A binder for this site on a Microbacteriaceae sulfurtransferase has to cover a patch of aromatic and aliphatic side chains, displayed mostly on helices, while accommodating the charged and polar groups around it. Burying the oily surface is favorable, but any polar group that loses its water needs a new partner.

Target sequence: MTGLTRGIELERASHRVVDGSVEGEMLAALGRTVGAELAPATIMVDGATRFEVEGADAAGTVFVQFVANQGEFKSAHRNRVSANLFKLAWLKGSLFPDARIMLCVSGTAAQAFTQTGWATIAARDLGIDVVVYGNAAITPLFAGE

Starting minibinder, 65 residues: QILSLFGGNSWLALPFLRIGRRMYKAVKKSPDYERDLEDFKSGFIEQFAERFGAELAEEYLEMVL

Here is the predicted structure of the unmutated complex.
Amino acid sequence: MTGLTRGIELERASHRVVDGSVEGEMLAALGRTVGAELAPATIMVDGATRFEVEGADAAGTVFVQFVANQGEFKSAHRNRVSANLFKLAWLKGSLFPDARIMLCVSGTAAQAFTQTGWATIAARDLGIDVVVYGNAAITPLFAGE
Amino acid sequence: QILSLFGGNSWLALPFLRIGRRMYKAVKKSPDYERDLEDFKSGFIEQFAERFGAELAEEYLEMVL
Repeated sequence: MTGLTRGIELERASHRVVDGSVEGEMLAALGRTVGAELAPATIMVDGATRFEVEGADAAGTVFVQFVANQGEFKSAHRNRVSANLFKLAWLKGSLFPDARIMLCVSGTAAQAFTQTGWATIAARDLGIDVVVYGNAAITPLFAGE
Repeated sequence: QILSLFGGNSWLALPFLRIGRRMYKAVKKSPDYERDLEDFKSGFIEQFAERFGAELAEEYLEMVL
């Protein structure tokens, strides 16, 4: 972001990606899907306030968070989904109004999104693209949406 | 106060409240309101408390609901 109103700086940190990690695999798969290289990033506002995001392109046009938990679905996974929906919506609403915001979930964490549940309604209302990572592939959680 | 999380900068804090209220609006649209309200309060606010403390989390919840 060029800081049109408030000195916003985006600094990507590709070196933070752990080789062979699930998060690294998800970043690579998402990057291919959106056509941009994604890396973890720090956002600095007015040289003072810092925010972290787990995936961003260099131009600040796409922001991604992950819930990569495996195994049995638990309340902690639902909590992480909720927190990440909030963080993505806040980043767009506060700092990057034209950006695409995405939540990438494992098959386990996808269970937070029942057809009529509040997380599903919120993601649609907030304009968050929810995708599932499995078998090295990215699929939309809400087909045709 | 929530403003202290953003150095008193209201232009960062106001979207923080606005987004919380929009998420609560999704809870109100849910066909299973009572269950989803409990889910919203326990999951979202508990994680908020881990990051910013229970006092701010309760204050935030009061402003959102």

All structures and binding outcomes here were predicted computationally, and none was measured in an experiment.

At the start, the binder engaged mainly through helices 2 and 3. Its Phe16, Ile19, Met23 and Phe44 gathered around target Phe86, and its Met23, Val27, Asp36 and Phe40 around target Trp118. Binder Arg22 and Asp39 formed salt bridges with target Asp125 and Arg78, respectively. Each step was compared with the baseline, the best design up to that point.

## Step 1: S30Y

The binder with S30Y was predicted to underperform the baseline by a wide margin. Binder Ser30 sat in a loop, grazing target Thr116 and Ile121. A tyrosine ring may have been too large for that space, but the variant could not be placed reliably, so its contacts were unknown. The mutation was dropped.

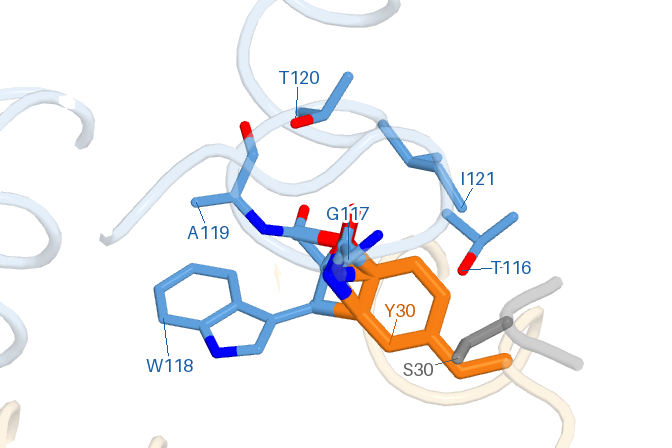
S30Y near target Thr116, Trp118 and Ile121, with the old side chain in gray, the new one in orange and target residues in blue. Throughout, dashed lines are the polar contacts of just the one model drawn; the text counts only contacts that most of the models share.

## Step 2: P15S+D39E

Following P15S+D39E, the target was expected to be bound better than by the baseline. In helix 2, binder Pro15 had rested against target Ser94, and serine made a hydrogen bond to it instead. In helix 3, binder Glu39 kept the salt bridge to target Arg78, though not aspartate's hydrogen bond to target Trp118. Both replacements generally suit a helix better, so either could have helped. The pair entered the baseline.

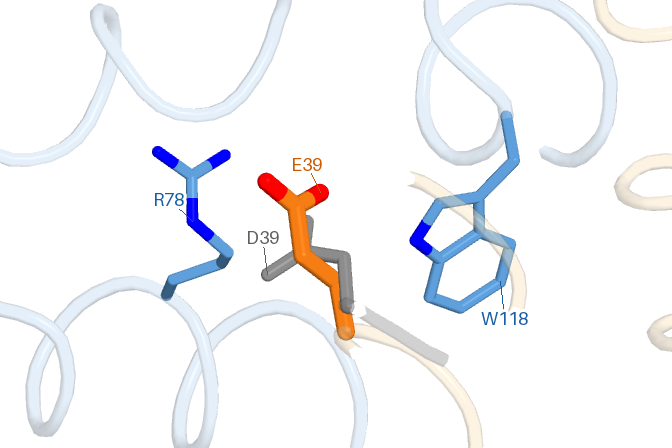
D39E with target Arg78 and Trp118.

## Step 3: R18M+A26G

With R18M+A26G, the binder appeared in the model to bind far less tightly, and its position was uncertain. Binder Arg18 had hydrogen-bonded to the backbone of target Gly93, which methionine's side chain cannot do. Binder Ala26 had nestled against target Ile121 and Ala122, and glycine both removes its methyl group and tends to loosen a helix. Either loss could have been responsible, and neither mutation was kept.

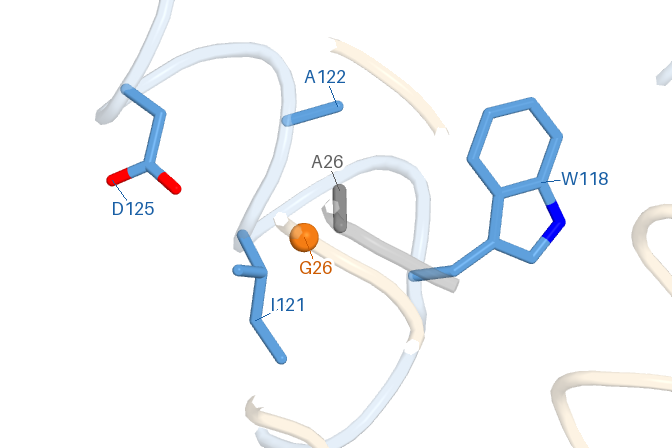
A26G with target Trp118, Ile121, Ala122 and Asp125.

## Step 4: R22E+A26K

The R22E+A26K variant's predicted grip was far looser than before, with no dependable bound arrangement. Binder Arg22 had hydrogen-bonded to the backbone of target Asp125 and leaned on target Leu126. Glutamate there may have been repelled by the aspartate, while lysine may have overfilled the space of binder Ala26. Both were discarded.

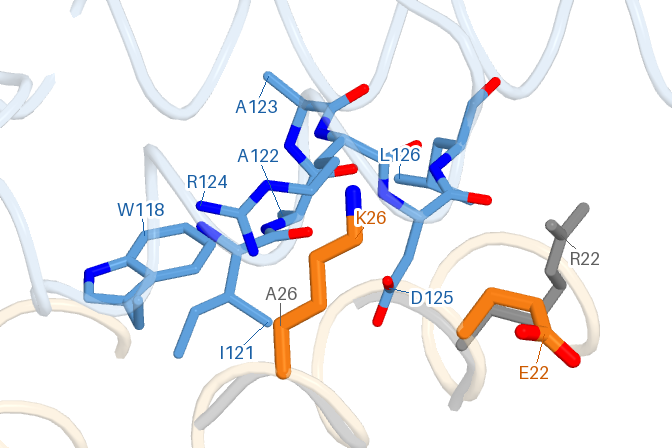
R22E+A26K, superimposed on the earlier design's pose, with target Ile121, Ala122, Asp125 and Leu126.

## Step 5: I19V+E46R

After I19V+E46R, the binder was predicted to bind about as before. Binder Val19 reached target Phe86, Ala89 and Trp90 just as isoleucine had, despite being a carbon smaller. Binder Glu46 had hydrogen-bonded to target Asn79, whereas arginine found no lasting partner, which suggested that this bond was dispensable. The baseline stood.

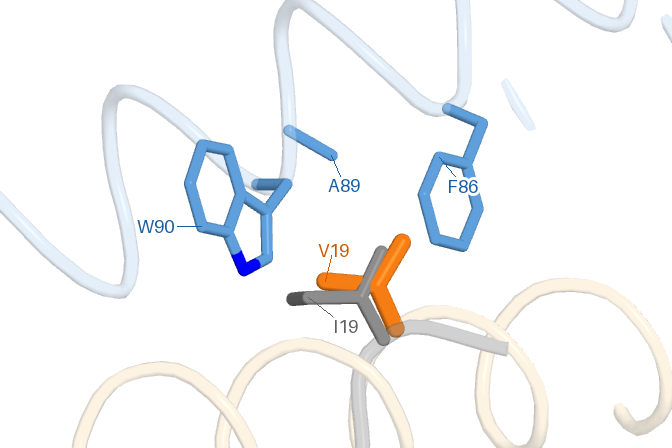
I19V with target Phe86, Ala89 and Trp90.

## Step 6: Q47E

Q47E tended to leave computed binding alone. Binder Gln47, in helix 3, lay against target Ala83. The similarly shaped glutamate kept that contact and added target Asn79, but its charge formed no salt bridge, perhaps explaining the lack of benefit. Glutamine was retained.

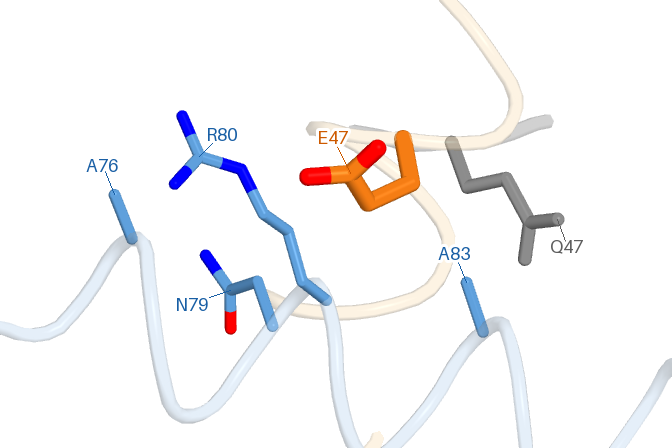
Q47E with target Asn79, Arg80 and Ala83.

## Step 7: S42A

The binder with S42A was predicted to outbind the baseline, and replaced it. Binder position 42 only brushed target Asn79 with either residue, so local contacts did not explain the gain. Alanine's preference for helices may have steadied helix 3. Elsewhere, binder Arg18 gained a hydrogen bond to target Ser94, and binder Phe16 took over from Phe6 against target Phe51.

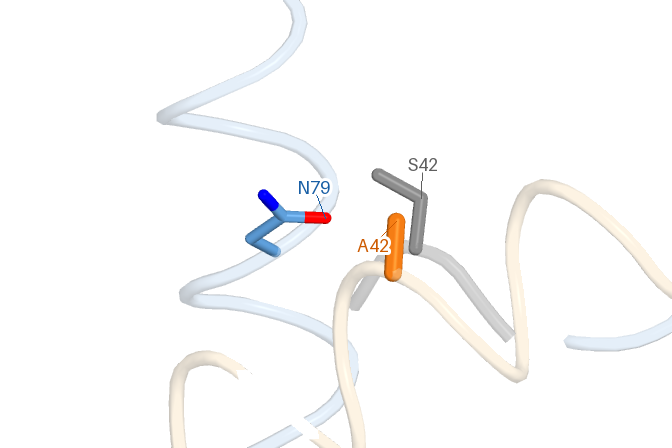
S42A with target Asn79.

## Step 8: K29A

Following K29A, the target was expected to be bound worse than by the baseline. Binder Lys29, late in helix 2, had lain along target Ile121 and formed a salt bridge with target Asp125. Alanine scarcely reached the first and could not pair with the second. Lysine's long hydrocarbon stem and charged tip probably suited this mixed surface, and it stayed.

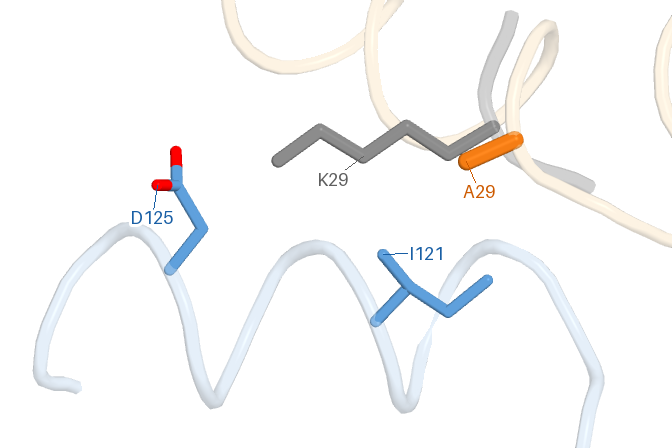
K29A with target Ile121 and Asp125.

## Step 9: G43N

With G43N, the modelled binder appeared to bind less tightly. Binder Gly43 had made only glancing contact with target Asn79 and Ser82, and asparagine pressed more fully against the former. The added bulk may have shifted the binder, since its Ser15 and Arg18 lost hydrogen bonds to target Trp90 and Ser94, respectively. Glycine was retained.

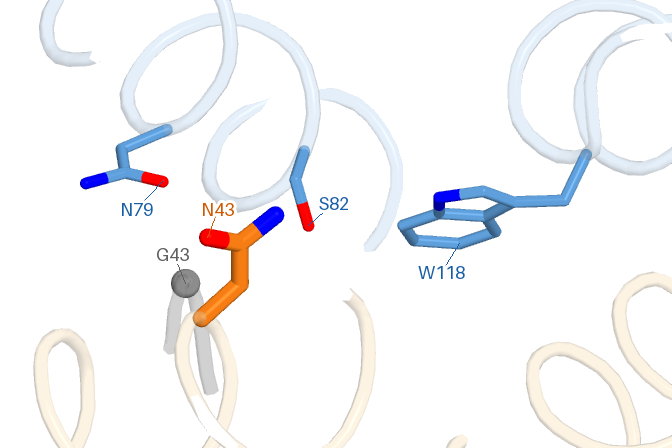
G43N with target Asn79, Ser82 and Trp118.

## Step 10: A26V+F48W

The A26V+F48W variant's computed grip was looser than before. Binder Val26 added target Trp118 to alanine's contacts, and binder Trp48 reached target Trp90 as well as Phe86. However, binder Trp11, Leu12 and Ser15 each lost an interaction. One or both larger side chains may have displaced helix 2, and neither was carried forward.

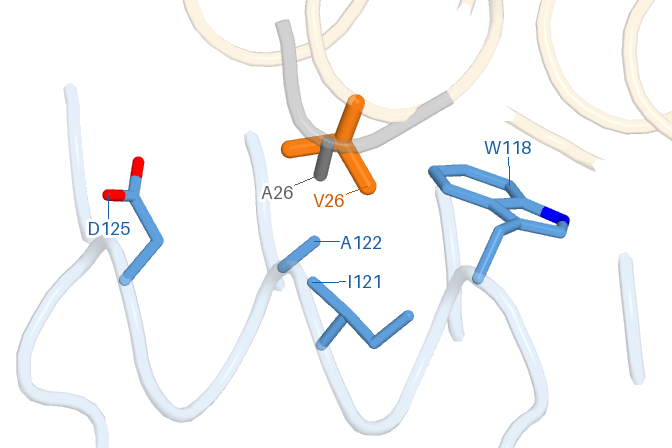
A26V with target Trp118, Ile121 and Ala122.

## Step 11: M23V+V27Y

After M23V+V27Y, the binder was predicted to bind much more loosely. Binder Met23 had spanned target Leu85, Phe86 and Trp118, whereas valine met target Phe86 and Leu126. Binder Tyr27 kept valine's contact with target Trp118 and added a hydrogen bond to target Ser82. Losing methionine's flexible reach was a plausible cause, though crowding by tyrosine could not be excluded. The pair was dropped.

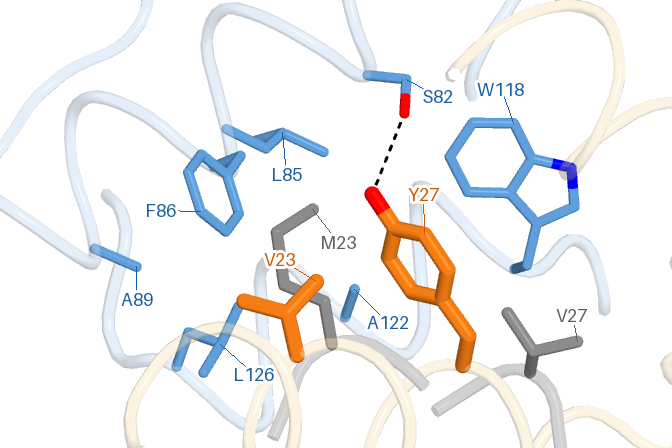
M23V+V27Y with target Ser82, Leu85, Phe86, Trp118 and Leu126.

## Step 12: I19V+D36S

I19V+D36S tended to leave predicted binding where it was. Binder Val19 again preserved isoleucine's contacts. Binder Ser36 stayed against target Trp118 but lacked aspartate's hydrogen bond to its backbone. That bond may have mattered little, or been offset by new ones from binder Trp11 and Leu12. The baseline was unchanged.

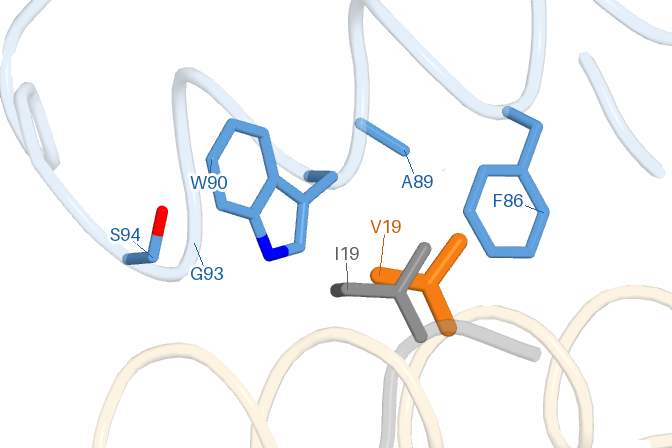
I19V with target Phe86, Ala89, Trp90, Gly93 and Ser94.

## Step 13: F16A+F44A

The binder with F16A+F44A outbound the baseline in the prediction, and both mutations were adopted. Binder Phe16 had touched target Phe51, Phe86 and Trp90, of which alanine kept only Trp90. Binder Phe44 by then had no consistent contact, yet Ala44 met target Phe86.

Removing the rings may have let helices 2 and 3 settle around the target's own aromatics. In keeping with a shift, binder Asn9 gained a hydrogen bond to target Thr49, and the backbone of binder Leu12 gained one to target Trp90, while other bonds were lost. Neither mutation was tested alone.

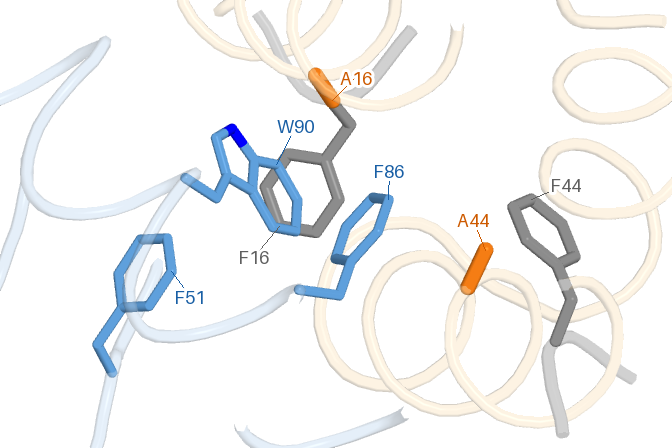
F16A+F44A with target Phe51, Phe86 and Trp90.

## Step 14: I19V

Following I19V, the target was expected to be bound about as well as by the baseline. Binder Ile19 now rested only on target Ala89, and valine touched target Phe86 too. Either branched hydrophobic residue seemed adequate, and isoleucine stayed.

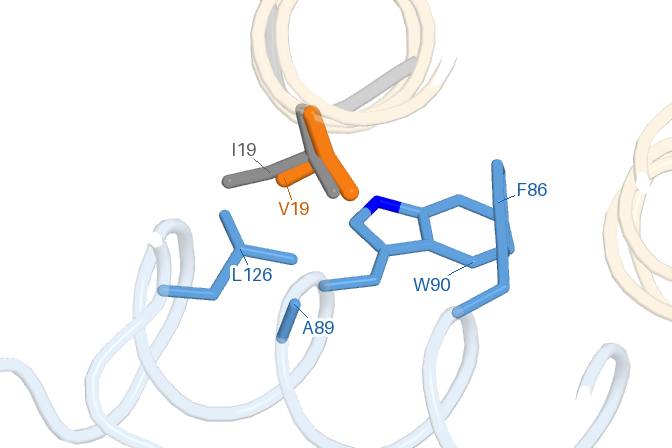
I19V with target Phe86, Ala89, Trp90 and Leu126.

## Step 15: I19V+G20L

With I19V+G20L, the binder appeared in the model to hold the target less tightly. Binder Val19 contacted target Phe86, Ala89 and Trp90, while binder Leu20 pressed on target Phe86, which glycine had only skimmed. Because I19V alone had been neutral, leucine was the likelier cause. The pair was not kept.

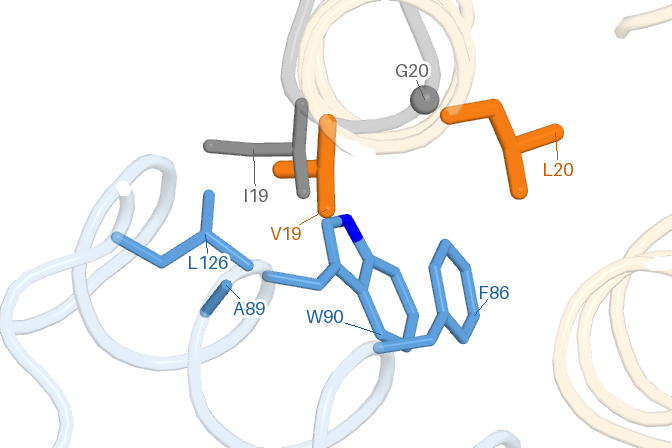
I19V+G20L with target Phe86, Ala89, Trp90 and Leu126.

## Step 16: N9R+W11P

The N9R+W11P variant's predicted grip was about as tight as before. Binder Asn9, in a loop, had hydrogen-bonded to target Thr49, and binder Trp11, early in helix 2, had covered target Arg6, Val45, Ser94 and Leu95. Neither replacement held a stable contact, so this edge probably contributed less than its extent suggested. The baseline stood.

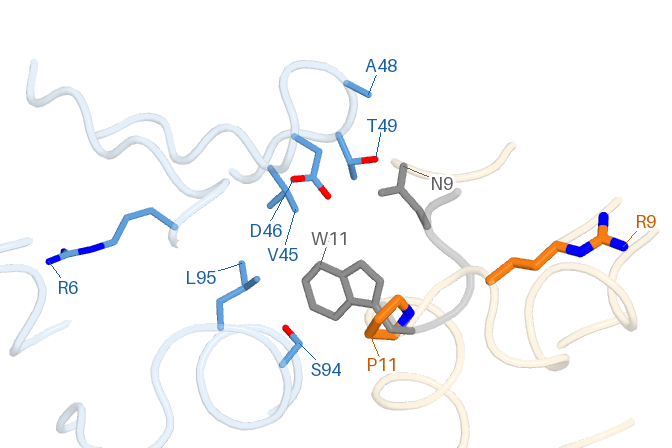
N9R+W11P with target Arg6, Val45, Thr49, Ser94 and Leu95.

## Step 17: G20L

G20L on its own tended to worsen computed binding, supporting the reading of step 15. Binder Leu20 again lay against target Phe86, but binder Glu39 lost its salt bridge to target Arg78, and binder Leu12 its packing against target Trp90. Leucine probably acted as a wedge, gaining local contact at the expense of the wider fit. Glycine stayed.

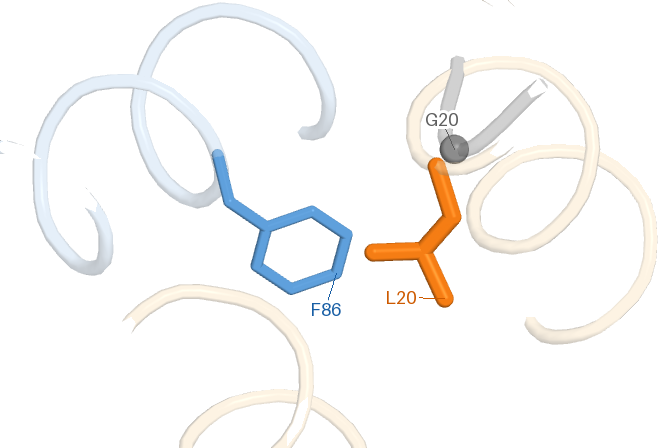
G20L with target Phe86.

## Step 18: I19V+E34D

After I19V+E34D, the binder was expected to bind much as before. Binder Val19 again met target Phe86 and Ala89. Binder position 34, in helix 3, did not engage the target with either acidic residue, so shortening it presumably changed little. Neither mutation was adopted.

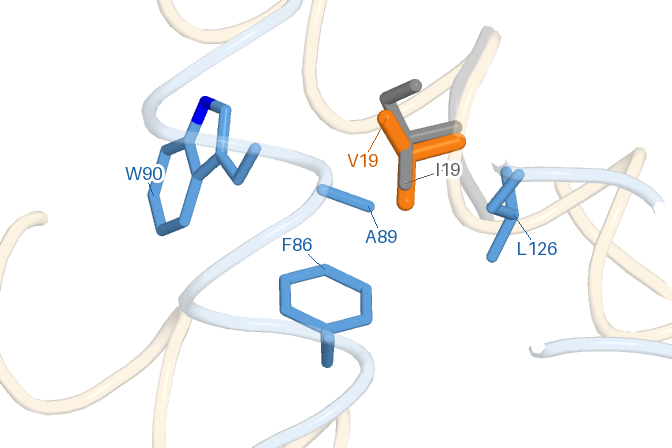
I19V with target Phe86, Ala89, Trp90 and Leu126.

## Step 19: K25R+D36S

K25R+D36S tended to leave modelled binding alone. Binder position 25 kept its positive charge and had no regular target partner either way. Binder Ser36 lay against target Trp118 as aspartate had, again suggesting that this position needed no charge. The baseline was retained.

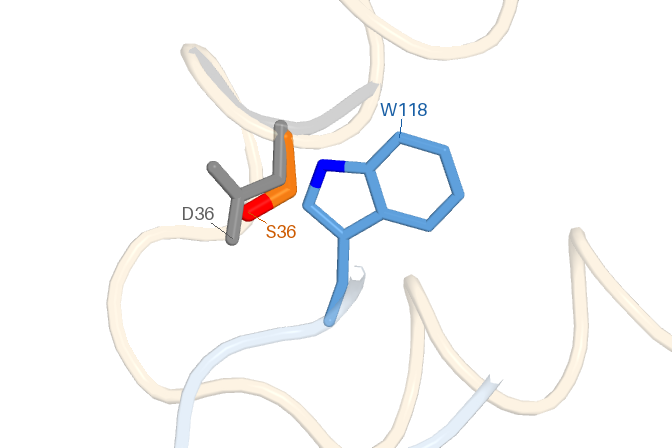
D36S with target Trp118.

## The resulting design

The best design was the baseline set in step 13. It carried P15S+F16A+D39E+S42A+F44A, had a confidently modelled interface, and was predicted to bind far better than the starting design.

Final sequence: QILSLFGGNSWLALSALRIGRRMYKAVKKSPDYERDLEEFKAGAIEQFAERFGAELAEEYLEMVL

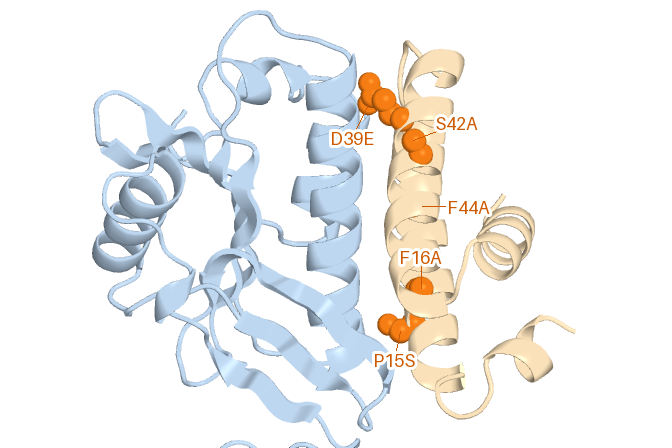
The whole final complex, with the target in pale blue, the binder in pale orange and side chains that differ from the start as orange spheres.

## What the predictions favored

The predictions favored a binder that left room for target Phe86 and Trp90. Alanines at binder positions 16 and 44, introduced together, did better than phenylalanines, and glycine did better than leucine at position 20. Near target Asn79, the binder fared best with Gly43 and Ala42. Added contact was a poor guide, since G20L and G43N both gained it locally and lowered predicted binding.

The hydrophobic center of the modelled interface ran from binder Leu12, Phe48 and Phe52 on target Trp90 to binder Val27 and Phe40 on target Trp118. Between them, binder Met23 bridged target Leu85, Phe86, Trp118 and Leu126, and binder Ala26 fitted against target Ile121 and Ala122. Every variant altering binder position 23, 26 or 27 fared worse, although each carried two mutations. At the rim, complementary charges appeared useful, with binder Arg22 and Lys29 near target Asp125 and binder Glu39 opposite target Arg78. Binder Ser15 supplied a hydrogen bond to target Ser94.

Binder positions 9, 11, 19, 25, 34, 36, 46 and 47 tolerated the replacements tried, without gain. Overall, the predictions favored a binder with a long, flexible hydrophobic residue at 23, compact ones at 26 and 27, and small residues at 16, 20, 42, 43 and 44. They argued against a large ring at binder position 30, added bulk at 20 or 43, and removal of the long basic side chains facing target Asp125.